Side-chain swaps in a minibinder against a DUF4178 domain-containing protein

The target is a DUF4178 domain-containing protein.

Target sequence: MRYKIGDQVKVRRDLVVGRDYNGYTFLSEMEKCRGKILFVFDYIEGGYKLTNAPITWTEEMFETLDVKGLNSLENGMTCELRDGVICKLLENGYGTYFLHKNGILSTDLDEEYYDDLTSRSDSDNDIMKISVSDNPFDFTHGAIIWEREEAVEMTLDEIEEALGYKVKIVGS

Starting binder sequence: SNLTPEEEKELAEGKIFTKKAINFVLSEADKYPDISGDIKAKAYSLMKQVDEAKNNAEVIALLYQLLDVFHELQQKVAQ

The two are predicted to dock like this:
Amino acid sequence: MRYKIGDQVKVRRDLVVGRDYNGYTFLSEMEKCRGKILFVFDYIEGGYKLTNAPITWTEEMFETLDVKGLNSLENGMTCELRDGVICKLLENGYGTYFLHKNGILSTDLDEEYYDDLTSRSDSDNDIMKISVSDNPFDFTHGAIIWEREEAVEMTLDEIEEALGYKVKIVGS
Amino acid sequence: SNLTPEEEKELAEGKIFTKKAINFVLSEADKYPDISGDIKAKAYSLMKQVDEAKNNAEVIALLYQLLDVFHELQQKVAQ
């Protein structure tokens, strides 16, 4: 399951009553939840139960961000970096900035990131998680709209040690 | 203005964070005293306007004006 119990999600504003979203239908009882930030409190087969919300929800019903560089992000989005730093993304007509808790502004970010939001200069600055909330000055995560998925990197020796026997990597 | 207690808390928090950002820009401007006089004047004017702001929307607008001021400083530094 992409979302964990206790996570916040934001319900899409464009959901259509009667339409199927990954095996579950969006029903009229659910439509008052459009655009709301709600908490995951339980799982059900292929779906989620949300607090103060009826019926069953799927991840297709939640807002997500299709990342293609920093210009995919909007003002006020909360970004968590690989080193655990949490900052706010801000932009004006001249540039993109991170606002940090202590008031420091980082600038020139358009030149610092690849389209996949990894840092050109320091992997500690890779953007790992993006969320939205109703309060632009809240430096805790809100509703998660994007999170980096990475395979665990292991050397062949580390793999063999974990498995307890030798392995051979074959080509694709 | 009639703000709810939650709106009053948000306004107070917004003022605190925006003032921290203004102080950061002032501290950056202090590194370049020959070229930053106008920048510092604008930042002090923003500080006063933050103090007088009556709702969070006004504070956010002032934060965006601060970004323009910071950009102006960076342009002067690059020259």

All structures and binding effects described here are predicted by computation, and none has been measured.

1. The first trial makes the swap Q74K in the starting design, and predicted affinity falls sharply. Gln74, on the binder's third helix, only grazes the target's Tyr97, Thr107 and Asp108. With lysine, the binder has no reliable modelled placement on the target. A positive charge near Asp108 might seem attractive, but nothing indicates that it helps, and such light original contacts do not explain so large a loss.

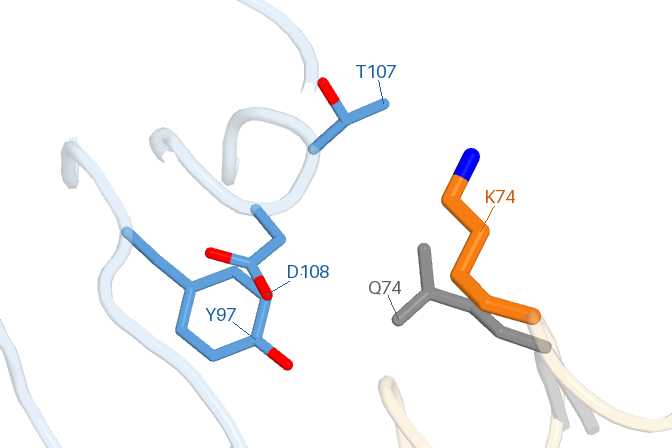
The Q74K swap beside target Tyr97, Thr107 and Asp108, with the old side chain in gray, the new one in orange and target residues in blue. Throughout, dashed lines are the polar contacts of just the one model drawn; the text counts only contacts that most of the models share.

2. With G14L, the modelled interaction gets much weaker. Gly14, on the binder's first helix, lies just within reach of target Phe137, and the leucine variant cannot be docked with confidence. Glycine has no side chain, so it may be leaving room that the aromatic ring needs and that leucine would crowd.

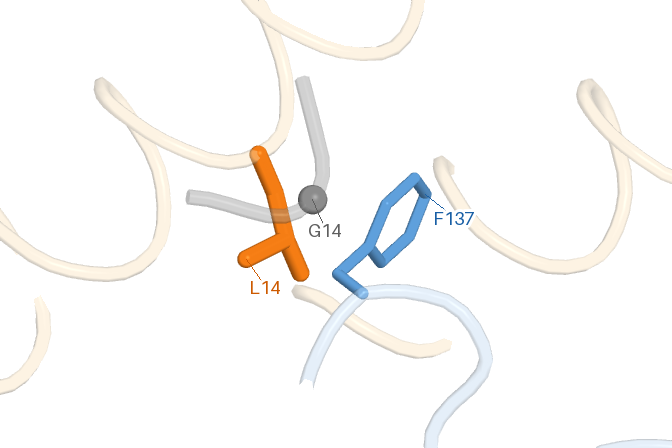
Binder position 14 in the G14L swap, with target Phe137.

3. L67F brings a large decrease in predicted affinity. Leu67, on the binder's third helix, nestles against Leu90, Tyr97 and Leu105, a hydrophobic patch on the target's strands. Phenylalanine is also hydrophobic, yet it yields no dependable model of the complex. Its larger, flat ring probably fits this patch less well.

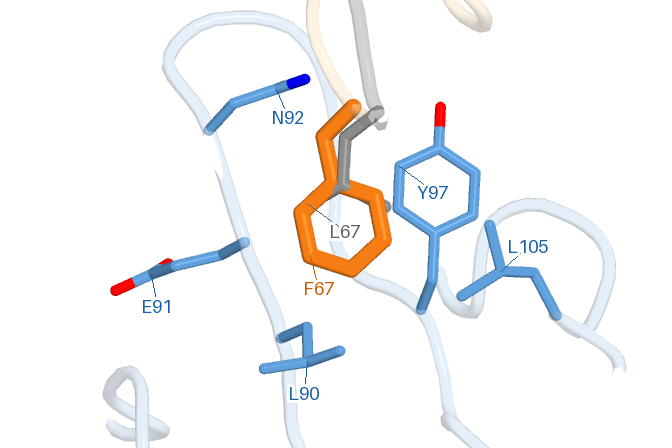
The L67F swap among target Leu90, Glu91, Asn92, Tyr97 and Leu105.

4. Predicted affinity also drops steeply with L63A. Leu63 sits one helical turn from Leu67 in the binder and rests against target Leu90 and Phe137. With alanine, the binder's position becomes uncertain. A lone methyl group is presumably too short to bridge these two nonpolar residues.

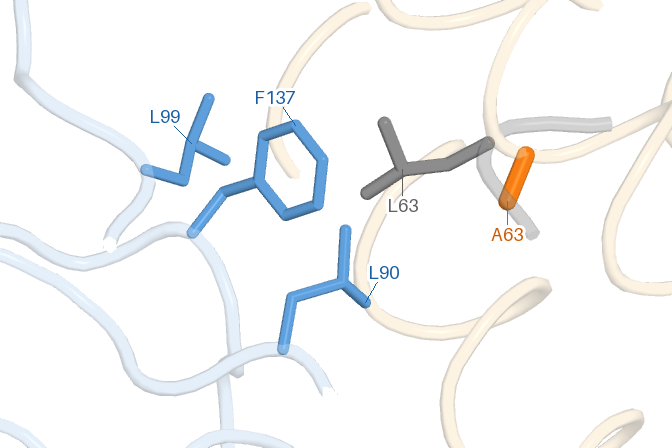
The L63A swap, shown with target Leu90, Leu99 and Phe137.

5. E10M leaves predicted affinity essentially unchanged. Glu10, on the binder's first helix, lies against the target loop residue Asn135, and methionine does the same. This contact appears not to depend on a negative charge. The starting design remains the running best.

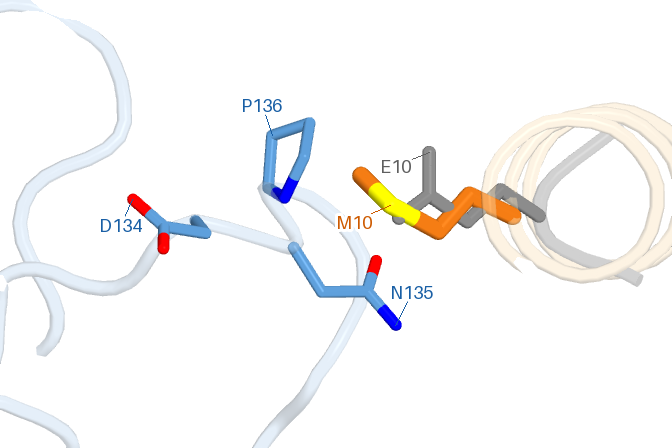
The E10M swap next to target Asp134, Asn135 and Pro136.

6. With Q74T, predicted affinity rises. Binder Gln74 brushes target Tyr97, Thr107 and Asp108, whereas threonine makes no lasting contact with the target. Elsewhere, binder Leu63 gains a contact with target Leu99. Taken with the lysine result, this suggests that a short side chain here lets the helix settle better, although the contacts do not establish the cause. The Q74T design becomes the running best.

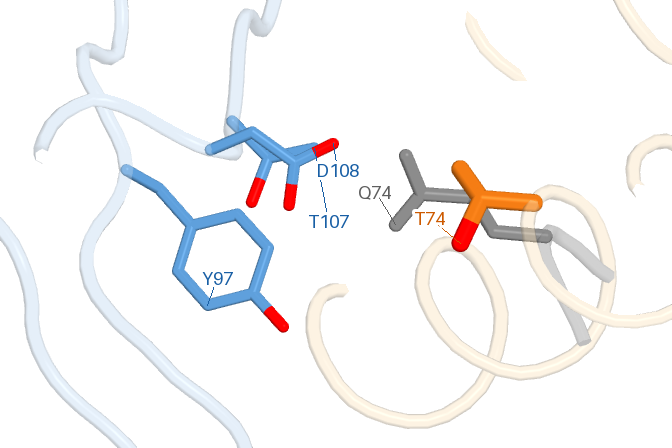
The Q74T swap near target Tyr97, Thr107 and Asp108.

7. Adding Y64R to the running best makes the modelled interaction far weaker. Tyr64, on the binder's third helix, hydrogen-bonds to target Asn75 and leans on both Asn75 and Leu90. Arginine keeps only a glancing contact with Asn75. Binder Leu67 gains a contact and a backbone hydrogen bond with target Asn92, while binder Phe70 loses touch with target Thr107. Tyrosine's ring and hydroxyl seem to suit this partly polar, partly hydrophobic spot better than a flexible, charged chain.

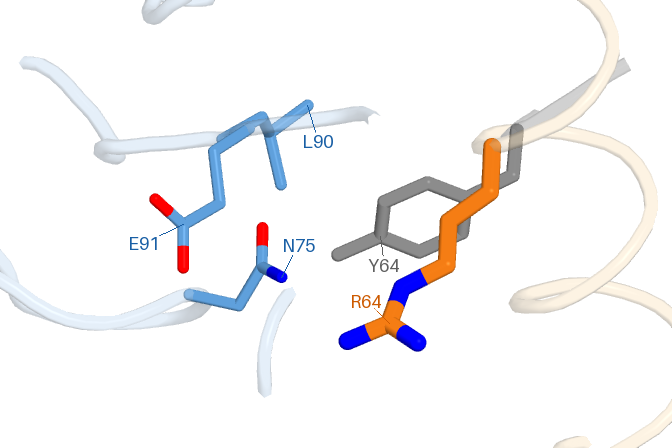
The Y64R swap alongside target Asn75, Leu90 and Glu91.

8. Predicted affinity increases with F17H. Phe17, on the binder's first helix, sits against target Lys101, Phe137 and Phe139. Histidine retains these contacts and adds a hydrogen bond to the backbone of Lys101, while binder Leu63 exchanges its contact with target Leu99 for one with Pro136. The gain plausibly comes from a ring that can both pack against aromatic neighbors and satisfy a polar backbone group. The running best now carries F17H/Q74T.

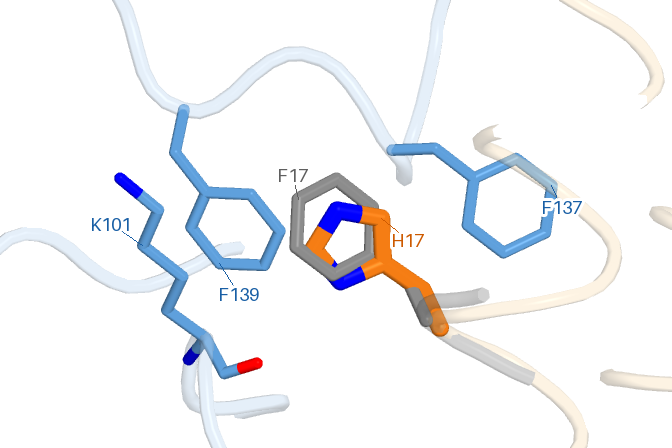
The F17H swap with target Lys101, Phe137 and Phe139.

9. F70M causes a steep fall in predicted affinity. In the running best, Phe70 on the binder's third helix covers target Tyr97, Leu105 and Thr107. Methionine holds no persistent contact with the target. Its flexible chain, though nonpolar, is apparently a poor substitute for a broad, rigid ring.

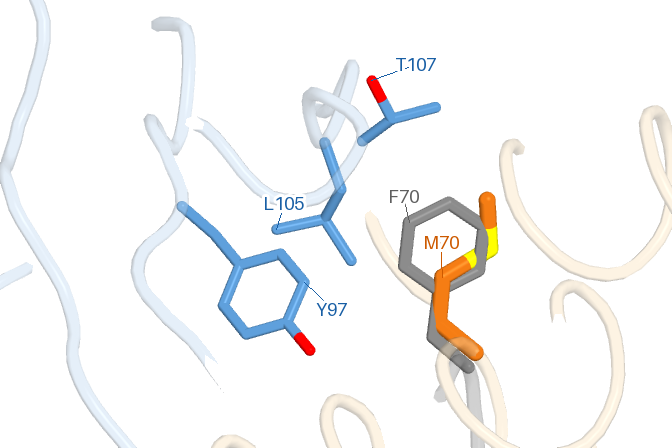
The F70M swap opposite target Tyr97, Leu105 and Thr107.

10. After K20R, the modelled interaction is about as strong as before. Lys20, on the binder's first helix, rests on target Asn102. Arginine keeps that contact and adds a hydrogen bond to the backbone of target Lys101. The bond brings no evident benefit, perhaps because it merely replaces bonds to water. The running best keeps lysine.

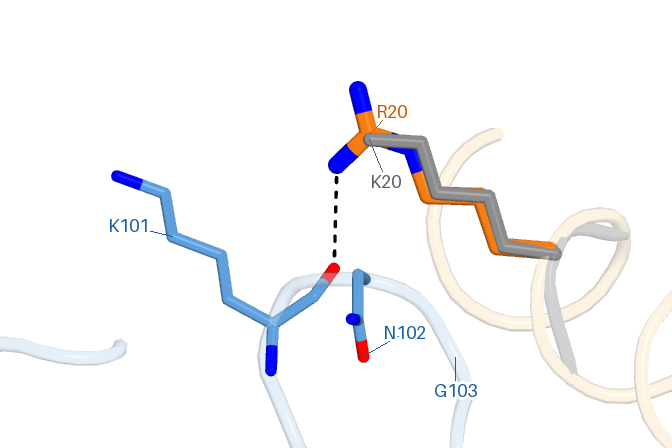
The K20R swap beside target Lys101, Asn102 and Gly103.

11. N56L makes no appreciable difference to predicted affinity. Asn56, on the binder's third helix, touches target Phe137, as does the leucine that replaces it. Extra hydrophobicity may add little because binder Val59, Ile60 and Leu63 already contact that ring. The swap is not carried forward.

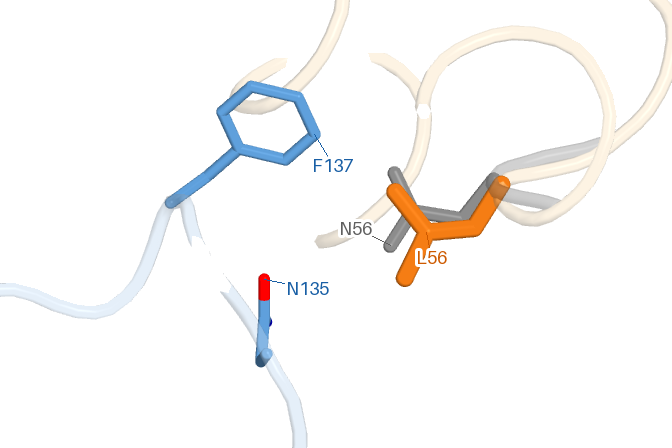
The N56L swap near target Asn135 and Phe137.

12. With Y44N, predicted affinity holds steady. Position 44 lies on the binder's second helix, and neither tyrosine nor asparagine makes a sustained contact with the target from there. This distance from the interface probably explains the lack of effect, and Tyr44 stays.

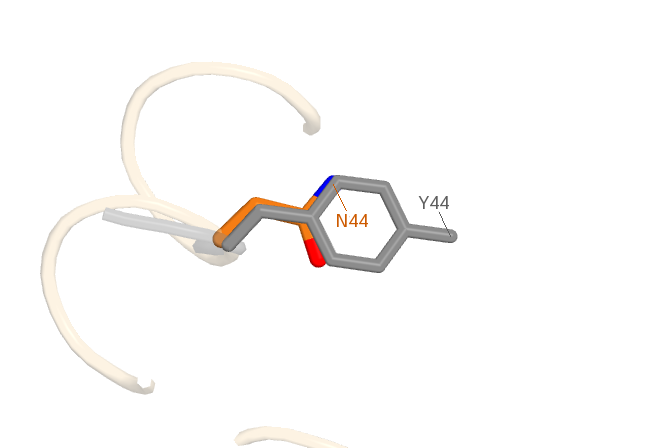
The Y44N swap, with no target residue close enough to be drawn.

13. Predicted affinity decreases with F70L. Leucine reaches the same target residues as binder Phe70, namely Tyr97, Leu105 and Thr107, so the identity of the partners does not explain the loss. The decline is milder than with methionine. Leucine may fill the site in part while offering less surface than an aromatic ring.

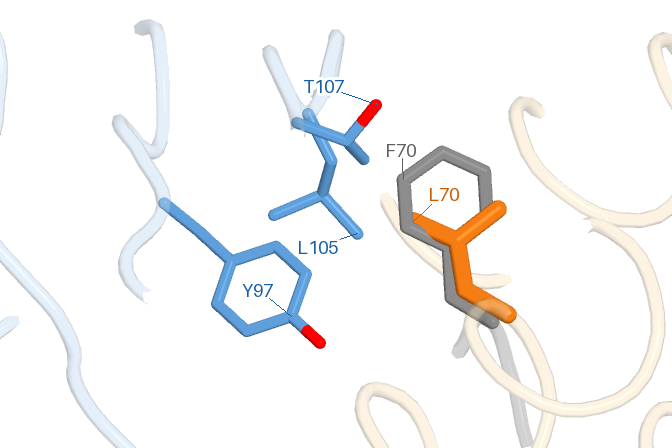
The F70L swap facing target Tyr97, Leu105 and Thr107.

14. L63F leaves the modelled interaction much weaker. Binder Leu63 contacts target Leu90, Pro136 and Phe137, but phenylalanine retains only Leu90. Binder His17 also loses its hydrogen bond to the backbone of target Lys101, and binder Tyr64 comes away from target Asn75. The bulkier ring likely displaces the neighboring interface. Since alanine also fares badly, this site appears to need a side chain close to leucine in size.

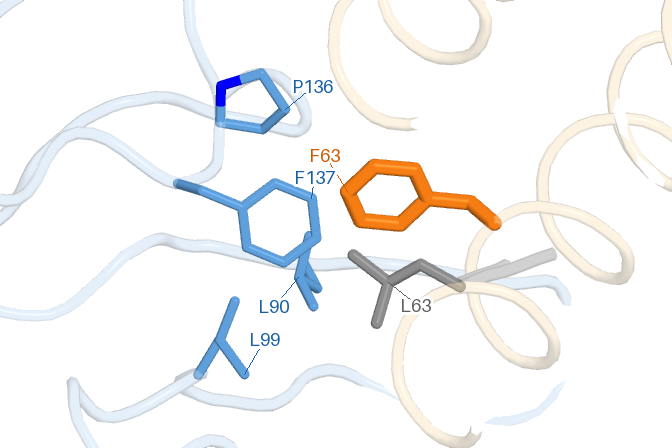
The L63F swap among target Leu90, Leu99, Pro136 and Phe137.

15. With F70E, predicted affinity falls. Glutamate keeps binder Phe70's contact with target Thr107 but gives up Tyr97 and Leu105, as might be expected of a charged group facing a largely nonpolar surface. The contacts do not explain why it costs less than methionine. Every replacement tried here does worse than phenylalanine, which points to the value of the ring.

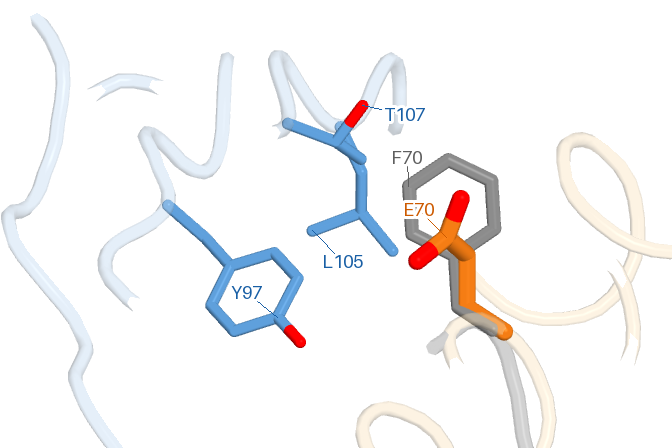
The F70E swap, drawn with target Tyr97, Leu105 and Thr107.

The best design overall is F17H/Q74T. Its predicted affinity is much higher than that of the starting design, and its interface is modelled with confidence.

Final binder sequence: SNLTPEEEKELAEGKIHTKKAINFVLSEADKYPDISGDIKAKAYSLMKQVDEAKNNAEVIALLYQLLDVFHELTQKVAQ

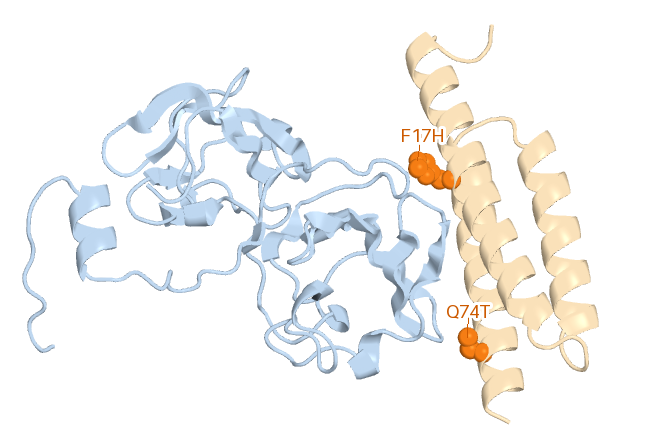
The whole final complex, with the target in pale blue, the binder in pale orange and the side chains that differ from the start as orange spheres.

For this target, the predictions favor a closely fitted hydrophobic face on the binder's third helix. Leucine is preferred at binder position 63, against target Leu90, Pro136 and Phe137, and at 67, against target Leu90, Tyr97 and Leu105. Phenylalanine is preferred at 70, over target Tyr97, Leu105 and Thr107. Rings with polar groups suit the mixed sites: binder Tyr64 beside target Asn75, and binder His17 against target Phe137 and Phe139, with a hydrogen bond to the Lys101 backbone. Small residues are favored at binder positions 14 (glycine) and 74 (threonine).

The modelled interface also includes binder Phe24 on target Gly103, Ile104 and Leu105, binder Val59 and Ile60 on target Phe137, and binder Asp68 and His71 on target Tyr94, with Asp68 hydrogen-bonded to target Asn92. These positions are not varied, so their preferences remain untested. Binder positions 10, 20, 44 and 56 tolerate the swaps tried without gaining from them. The predictions argue against added bulk at binder positions 14, 63 and 67, shrinking Leu63, removing the ring at 70, and placing long, positively charged side chains at 64 or 74.